Scientist: The target is a phosphohydrolase from Actinomycetota: MAVLSGAVEAKDPYTAEHENSVADLSVRVAAHLGVDPREQQTIRYAALLHDFGKIAVPAEILNKQGPLDDDEWAVMRRHTIVGAQLLARIPFFEAVHPLVRSAHEHWDGGGYPDGLAGTSIPLGARIILACDALHAMTTDRPYRRRRPLSDALRELQRCSGSQFDPAIVDVLVAEQT

The starting minibinder is: SLEEEEERLEREFERAMDEFSEIMARKREGDSPEIFEELLRVFERLVRIMARMAEVAEERERQ

The predicted pose of the binder on its target:
């Protein structure tokens, strides 16, 4: 169903390279969609910062081998809220923190933390989710080998309309082929 | 110049992001209050750098 299990993605090491790559791709998608440069910069910051709330996730949860149980998932999901709360204290990031909060919402409403669906999810958050998933699938991980780009794009297309905004998936497929 | 300051801020941002990644790797070896404090300090520095980068970008646009 989902492109990657949340447990697998949650265990991945935080790296500046990953965050920068997701940010660069997100801005390219936003530019393709005609998003103005100021909003593109907002999206860039949100992508760079979307996982900073993991500082509050216990290491044993980050390192757990195998699936997270429901209680562990509740703790893991809070990282988006924590990240948004840290940014909300800073007026410069007024436009950024809502994107960080919603960057794990799914198009069909099955995401977190608020269960937003469709266009109730900010556009930048929808872009970041898809770009993060694509980068995650095409990059080697400690617990998972990367997939060929063509396989990753097919998986995004399979999850179009459920996990991912179809318009974003269409742009990613066009940009990557 | 503002362009030179923007370039310097970008390098500072990259260094801070790398430091954050290194401390997160140490966190995976074991949590401690000291590691959490280190992460918060680097996060605060990243925020200051990003805020300054935005100020510089706005000033360049007005010129």
């Amino acid at each position: 169903m989902a492109v990657l299990s949340g447990a697998v993605e949650a265990k991945d090491p935080y790296t500046a390279e990953h965050e920068n790559s997701v940010a660069d791709l997100s801005v390219r998608v936003a530019a393709h969609l005609g998003v103005d440069p100021r909003e593109q910069q907002t999206i860039r910051y949100a992508a760079l910062l979307h996982d900073f709330g993991k500082i509050a996730v216990p290491a044993e949860i980050l390192n757990k081998q195998g699936p997270l149980d429901d209680d562990e998932w509740a703790v893991m999901r809070r990282h988006t809220i924590v990240g948004a709360q840290l940014l909300a204290r800073i007026p410069f990031f007024e436009a950024v923190h809502p994107l960080v909060r919603s960057a794990h919402e799914h198009w069909d409403g099955g995401g977190y933390p608020d269960g937003l669906a469709g266009t109730s999810i900010p556009l930048g958050a929808r872009i970041i989710l898809a770009c993060d998933a694509l980068h995650a699938m095409t990059t080697d991980r400690p617990y998972r080998r990367r997939r060929p780009l063509s396989d990753a794009l097919r998986e995004l297309q399979r999850c179009s309309g459920s996990q991912f905004d179809p318009a974003i998936v269409d742009v990613l497929v066009a940009e990557q082929t | 110049s503002l362009e030179e300051e923007e370039e310097r801020l970008e390098r500072e941002f990259e260094r801070a992001m790398d430091e954050f990644s290194e401390i997160m790797a140490r966190k995976r070896e074991g949590d401690s209050p000291e590691i959490f404090e280190e992460l918060l300090r680097v996060f605060e520095r990243l925020v200051r750098i990003m805020a300054r980068m935005a100020e510089v970008a706005e000033e360049r646009e007005r010129q």

Colleague: Every structure and binding outcome here is computed, not measured.

Scientist: In the binder, take phenylalanine 20 to tyrosine, leucine 46 to tyrosine and glutamate 58 to proline. Is this variant worse than its parent?

Colleague: Yes, it is predicted to be worse, with no reliable pose. In the parent, both binder Phe20 and Leu46 touch target Phe52, while binder Glu58 forms a salt bridge with target Arg38. Proline removes that charge and may disrupt the helix, and the tyrosines may crowd the interface.

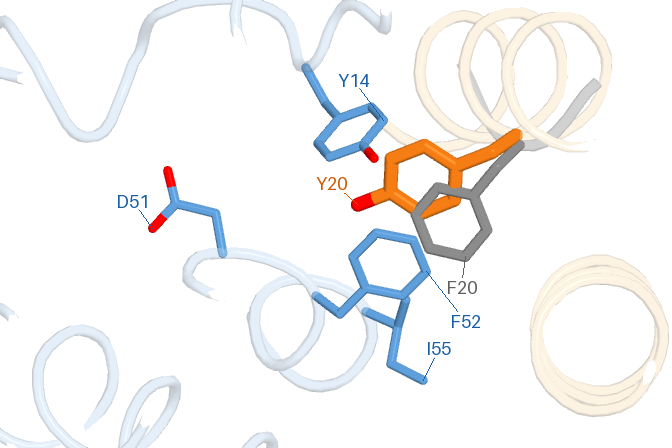
Phenylalanine 20 to tyrosine, overlaid on the parent's pose near target Tyr14, Phe52 and Ile55, with the old side chain gray, the new orange and the target blue. The close-ups each come from a single predicted structure, whose polar contacts are dashed; some don't hold up in repeat predictions, and the text doesn't count them.

Scientist: What is expected of valine 47 to leucine, alanine 51 to isoleucine and alanine 54 to asparagine?

Colleague: Likely improved binding, so this becomes the parent. Binder Leu47 trades target Ile90 for Leu49 and Leu87, keeping Phe93. Binder Ile51 reaches target Phe93 as well as Phe92, and binder Asn54 stays against that Phe92. Larger aliphatic side chains plausibly fill this hydrophobic patch better, though no replacement is isolated.

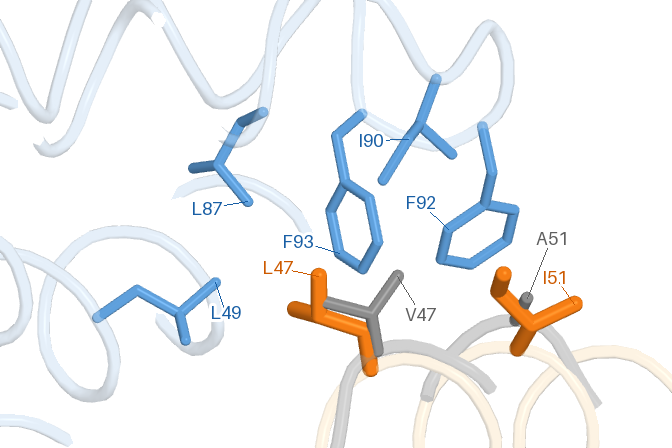
Valine 47 to leucine and alanine 51 to isoleucine, with target Leu49, Leu87, Phe92 and Phe93.

Scientist: Would you keep phenylalanine 13 to tryptophan, arginine 28 to phenylalanine and leucine 40 to phenylalanine?

Colleague: Drop them; predicted binding suffers greatly, and the pose is uncertain. Binder Arg28 hydrogen-bonds to target Asn63 and the backbone of Lys11, Asp12 and Leu62, which a phenyl ring cannot do. The other replacements add bulk where the parent touches target Leu48 and Ile55.

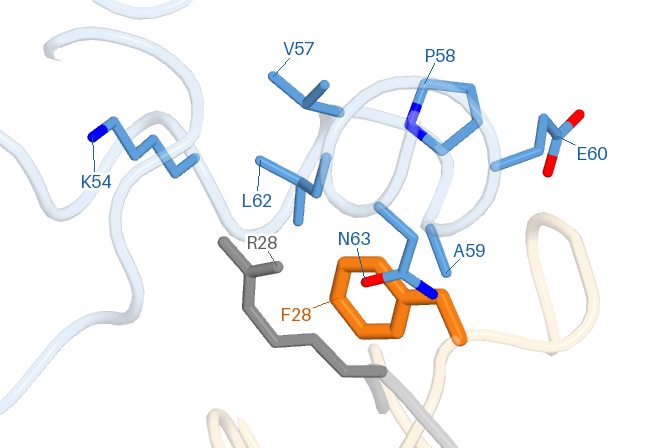
Arginine 28 to phenylalanine, overlaid on the parent's pose near target Leu62 and Asn63.

Scientist: Would it bind better or worse after methionine 24 to alanine, leucine 40 to histidine and phenylalanine 43 to valine?

Colleague: Much worse, the prediction says, with no dependable placement. Binder Met24 rests on target Tyr14 and Lys54, and binder Phe43 on target Phe52 and Leu86. Shortening both probably leaves gaps, while histidine brings polarity beside target Ile55.

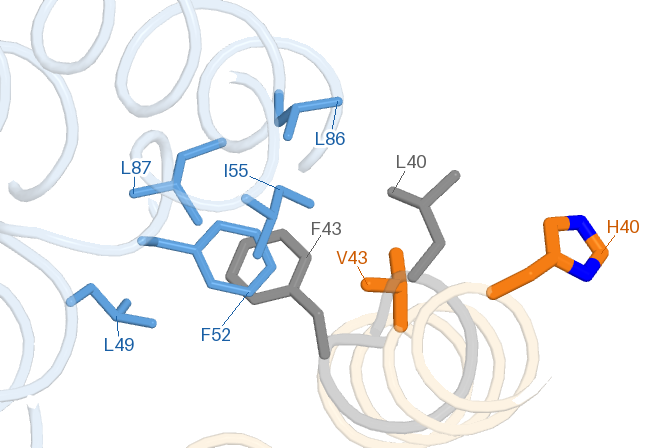
Phenylalanine 43 to valine and leucine 40 to histidine, with target Phe52, Ile55 and Leu86.

Scientist: Does it lose affinity with phenylalanine 13 to glutamine and aspartate 31 to valine?

Colleague: Yes, much predicted affinity is lost, along with any clear pose. Binder Phe13 covers target Leu48, and Asp31, in the binder's loop, hydrogen-bonds to the backbone of target Ala59. Valine's side chain cannot make that bond, though either replacement could be responsible.

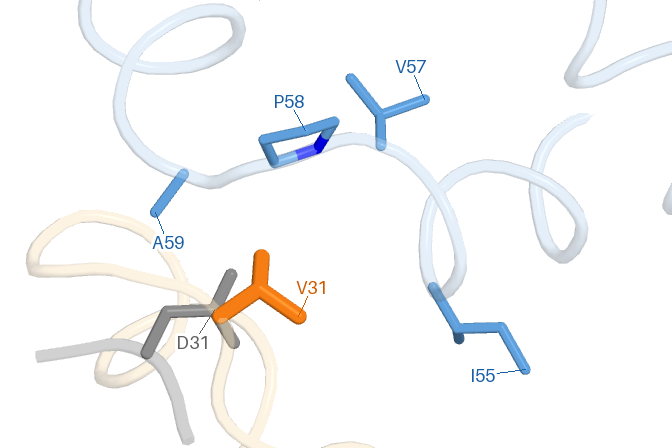
Aspartate 31 to valine, overlaid on the parent's pose near target Pro58 and Ala59.

Scientist: Is binding impaired by methionine 17 to arginine, phenylalanine 20 to asparagine and serine 21 to isoleucine?

Colleague: Yes, severely in the model, which cannot place the binder with confidence. Binder Met17 touches target Ala16 and Glu19, and binder Phe20 meets target Tyr14, Phe52 and Ile55. Polar substitutes probably weaken that packing, and isoleucine lacks the hydroxyl binder Ser21 offers the backbone of target Tyr14.

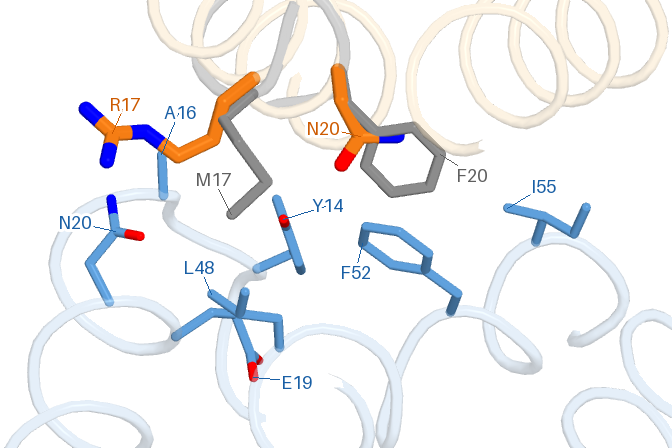
Phenylalanine 20 to asparagine and methionine 17 to arginine, overlaid on the parent's pose near target Tyr14, Ala16 and Phe52.

Scientist: Is the variant with phenylalanine 43 to methionine, leucine 46 to isoleucine and methionine 50 to leucine a worse binder?

Colleague: No, it is predicted to be better, and becomes the parent. Binder Met43 keeps target Phe52 and Leu86 and adds Ile55, while binder Ile46 still meets target Phe52. Binder Leu50 retains packing with target Tyr45 and Leu49, but loses Leu48, Phe93 and a backbone hydrogen bond to Tyr45. The gain may reflect a better hydrophobic fit overall.

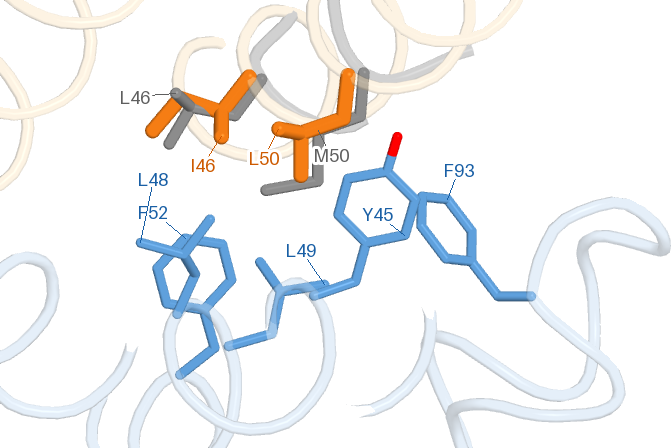
Methionine 50 to leucine and leucine 46 to isoleucine, with target Tyr45, Leu49 and Phe52.

Scientist: What do you expect from phenylalanine 13 to serine, methionine 17 to leucine and isoleucine 51 to leucine?

Colleague: Likely much impaired binding, without a trustworthy pose. Serine may be too small to cover target Leu48. The leucines alter the shapes facing target Ala16 and Glu19 on one side and Phe92 and Phe93 on the other, so the cause is unresolved.

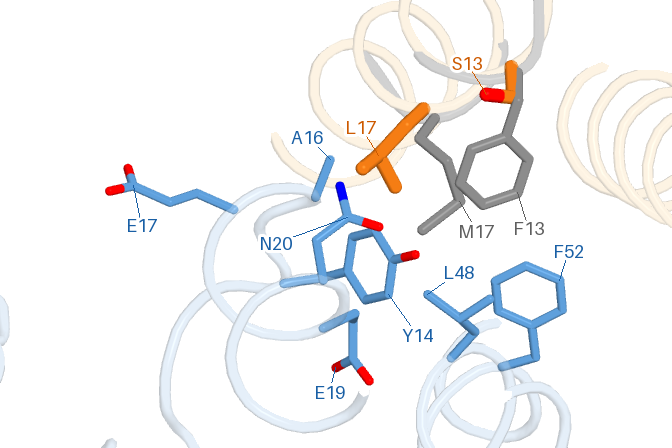
Methionine 17 to leucine and phenylalanine 13 to serine, overlaid on the parent's pose near target Ala16, Glu19 and Leu48.

Scientist: Keep or drop phenylalanine 20 to glutamine, phenylalanine 36 to tyrosine and leucine 47 to phenylalanine?

Colleague: Drop them; modelled binding falls sharply and the pose is unreliable. Glutamine removes the ring facing target Tyr14 and Phe52, and tyrosine adds a hydroxyl near target Ile55. Phenylalanine may overfill binder Leu47's place among target Leu49, Leu87 and Phe93.

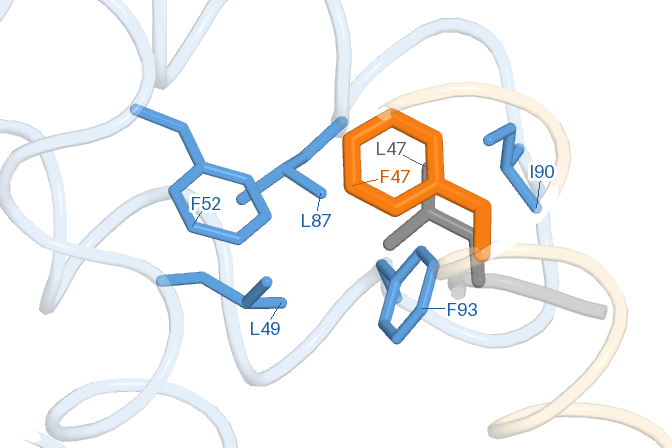
Leucine 47 to phenylalanine, with target Leu49, Leu87 and Phe93.

Scientist: Better or worse after leucine 39 to glycine and methionine 43 to arginine?

Colleague: Far worse, as computed. Binder Gly39 only grazes target Ile55, which leucine sat against. Binder Arg43 keeps methionine's neighbours, target Phe52, Ile55 and Leu86, but puts a charge among them, which is probably costly. The pose shifts: binder Phe20 leaves target Tyr14, and binder Met17 swaps target Ala16 and Glu19 for Leu48.

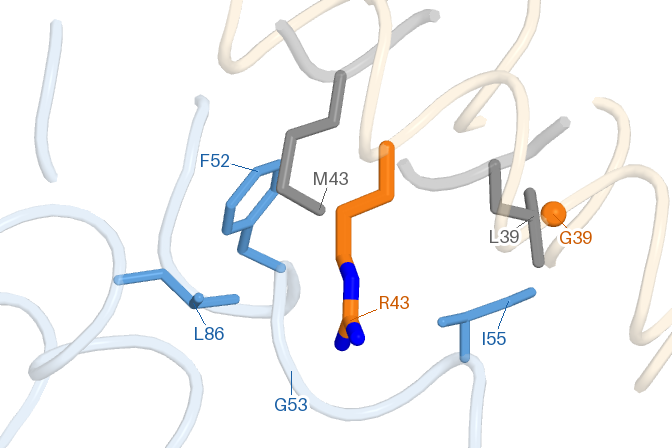
Methionine 43 to arginine and leucine 39 to glycine, with target Phe52, Ile55 and Leu86.

Scientist: Is affinity lost with serine 21 to valine, methionine 43 to leucine and asparagine 54 to phenylalanine?

Colleague: Yes, the predicted loss is large, and no convincing pose emerges. Valine removes binder Ser21's hydrogen bond to the backbone of target Ala16. Branched leucine may fit against target Phe52, Ile55 and Leu86 less well than flexible methionine, and the new ring may crowd target Phe92.

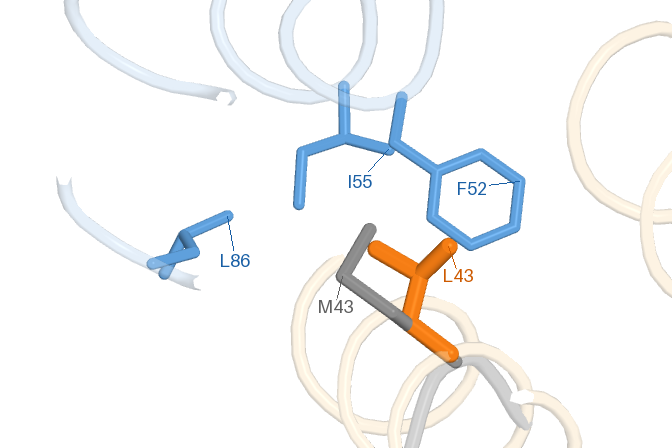
Methionine 43 to leucine, overlaid on the parent's pose near target Phe52, Ile55 and Leu86.

Scientist: Do aspartate 18 to glutamate, phenylalanine 20 to isoleucine and aspartate 31 to threonine impair binding?

Colleague: Yes, heavily by prediction, leaving the pose in doubt. Binder Asp18 hardly reaches target Ala16, so the others seem likelier causes. Isoleucine lacks a ring to lay against target Tyr14 and Phe52, and threonine may miss aspartate's bond to target Ala59.

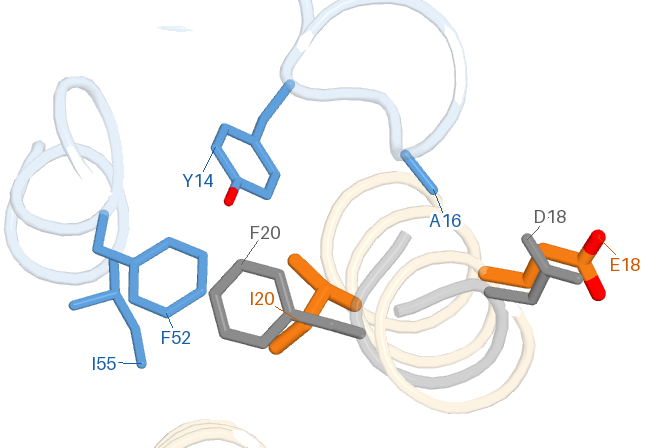
Phenylalanine 20 to isoleucine and aspartate 18 to glutamate, with target Tyr14, Ala16 and Phe52.

Scientist: Is the variant with glutamate 14 to arginine and leucine 39 to glycine worse?

Colleague: No, it is predicted to be better, and is the new parent. Position 14 makes no lasting contact before or after, and binder Gly39, Phe20 and Leu40 all loosen or lose contact with target Ile55. Binder Phe36 gains target Ala56, and binder Leu50 gains target Phe93. These contacts don't clearly explain the improvement, but glycine's presence here suggests Arg43 was the earlier problem.

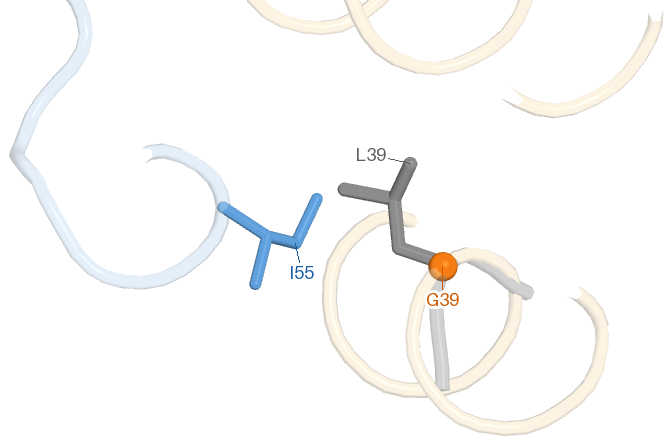
Leucine 39 to glycine, with target Ile55.

Scientist: What is the expected outcome of aspartate 18 to glutamate and alanine 57 to glutamate?

Colleague: Likely comparable binding, so the parent stays. Binder Glu18 only brushes target Ala16, as aspartate did. Binder Glu57 hydrogen-bonds to target Gln41 where alanine had no stable contact, but water may compete for such a peripheral bond.

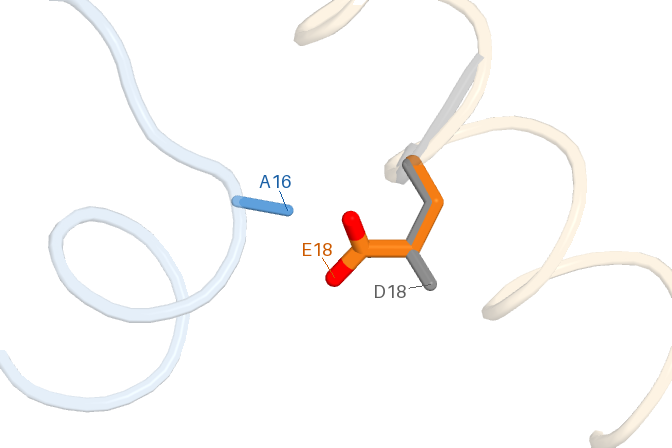
Aspartate 18 to glutamate, with target Ala16.

Scientist: Would you keep phenylalanine 13 to histidine, phenylalanine 36 to leucine and alanine 57 to glutamate?

Colleague: Either way; predicted binding hardly shifts, and the parent stands. Binder His13 only skims target Asn20 and Leu48, loosening phenylalanine's contact, and binder Glu57 grazes target Gln41. Binder Leu36 loses target Ala56 but holds Ile55, which seems sufficient.

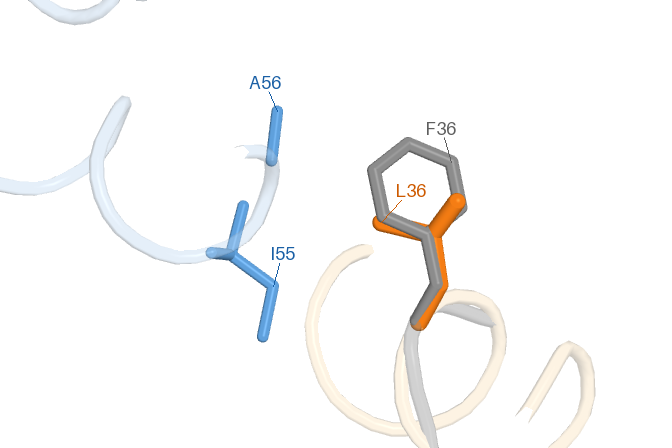
Phenylalanine 36 to leucine, with target Ile55 and Ala56.

Scientist: Better or worse with aspartate 18 to glutamate, phenylalanine 36 to leucine and alanine 57 to glutamate?

Colleague: Neither; the model expects similar binding, so nothing carries forward. The glutamates again brush target Ala16 and bond to Gln41. Binder Leu36 gives up target Ala56, while binder Phe20 regains target Ile55. Position 36 apparently needs no ring.

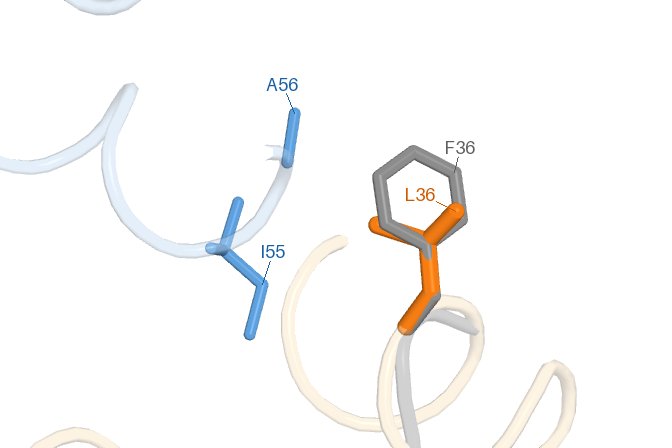
Phenylalanine 36 to leucine, beside target Ile55 and Ala56.

Scientist: Do phenylalanine 13 to histidine, isoleucine 49 to leucine and alanine 57 to glutamate cost affinity?

Colleague: No, predicted affinity is preserved, and the parent remains. Binder His13 again sits loosely by target Asn20 and Leu48, binder Glu57 bonds to target Gln41, and binder position 49 has no persistent contact either way. Tight packing on target Leu48 looks dispensable.

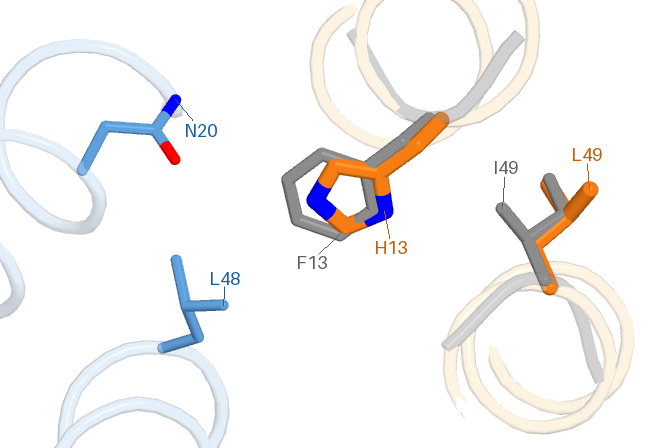
Phenylalanine 13 to histidine and isoleucine 49 to leucine, with target Asn20 and Leu48.

Scientist: Which design is best overall?

Colleague: The one carrying Arg14, Gly39, Met43, Ile46, Leu47, Leu50, Ile51 and Asn54, predicted to bind far better than the start, with a confident interface: SLEEEEERLEREFRRAMDEFSEIMARKREGDSPEIFEEGLRVMERILRILIRMNEVAEERERQ

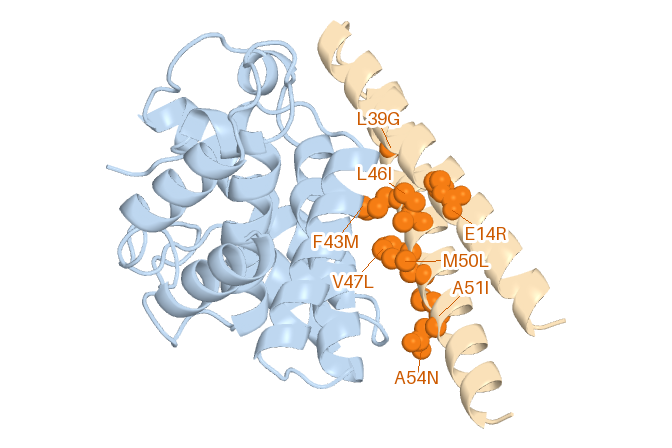
The final complex, target pale blue and binder pale orange, with side chains that differ from the start as orange spheres.

Scientist: What does this target want from a binder?

Colleague: The predictions favor fitted, non-aromatic hydrophobes on the binder's second helix: Met43 and Ile46 against target Phe52, and Leu47, Leu50 and Ile51 across target Leu49, Phe92 and Phe93. Binder position 36 takes phenylalanine or leucine against target Ile55. On the first helix, they favor keeping Met17 against target Ala16, and Phe20 and Met24 against target Tyr14. Binder Ser21, Lys27, Arg28 and the loop's Asp31 supply hydrogen bonds to the target's backbone.

Replacements came in groups, so individual blame is tentative. Still, the predictions argue against a charge at binder position 43, extra aromatic bulk at 46 or 47, replacing Phe20, or removing those hydrogen-bonding side chains.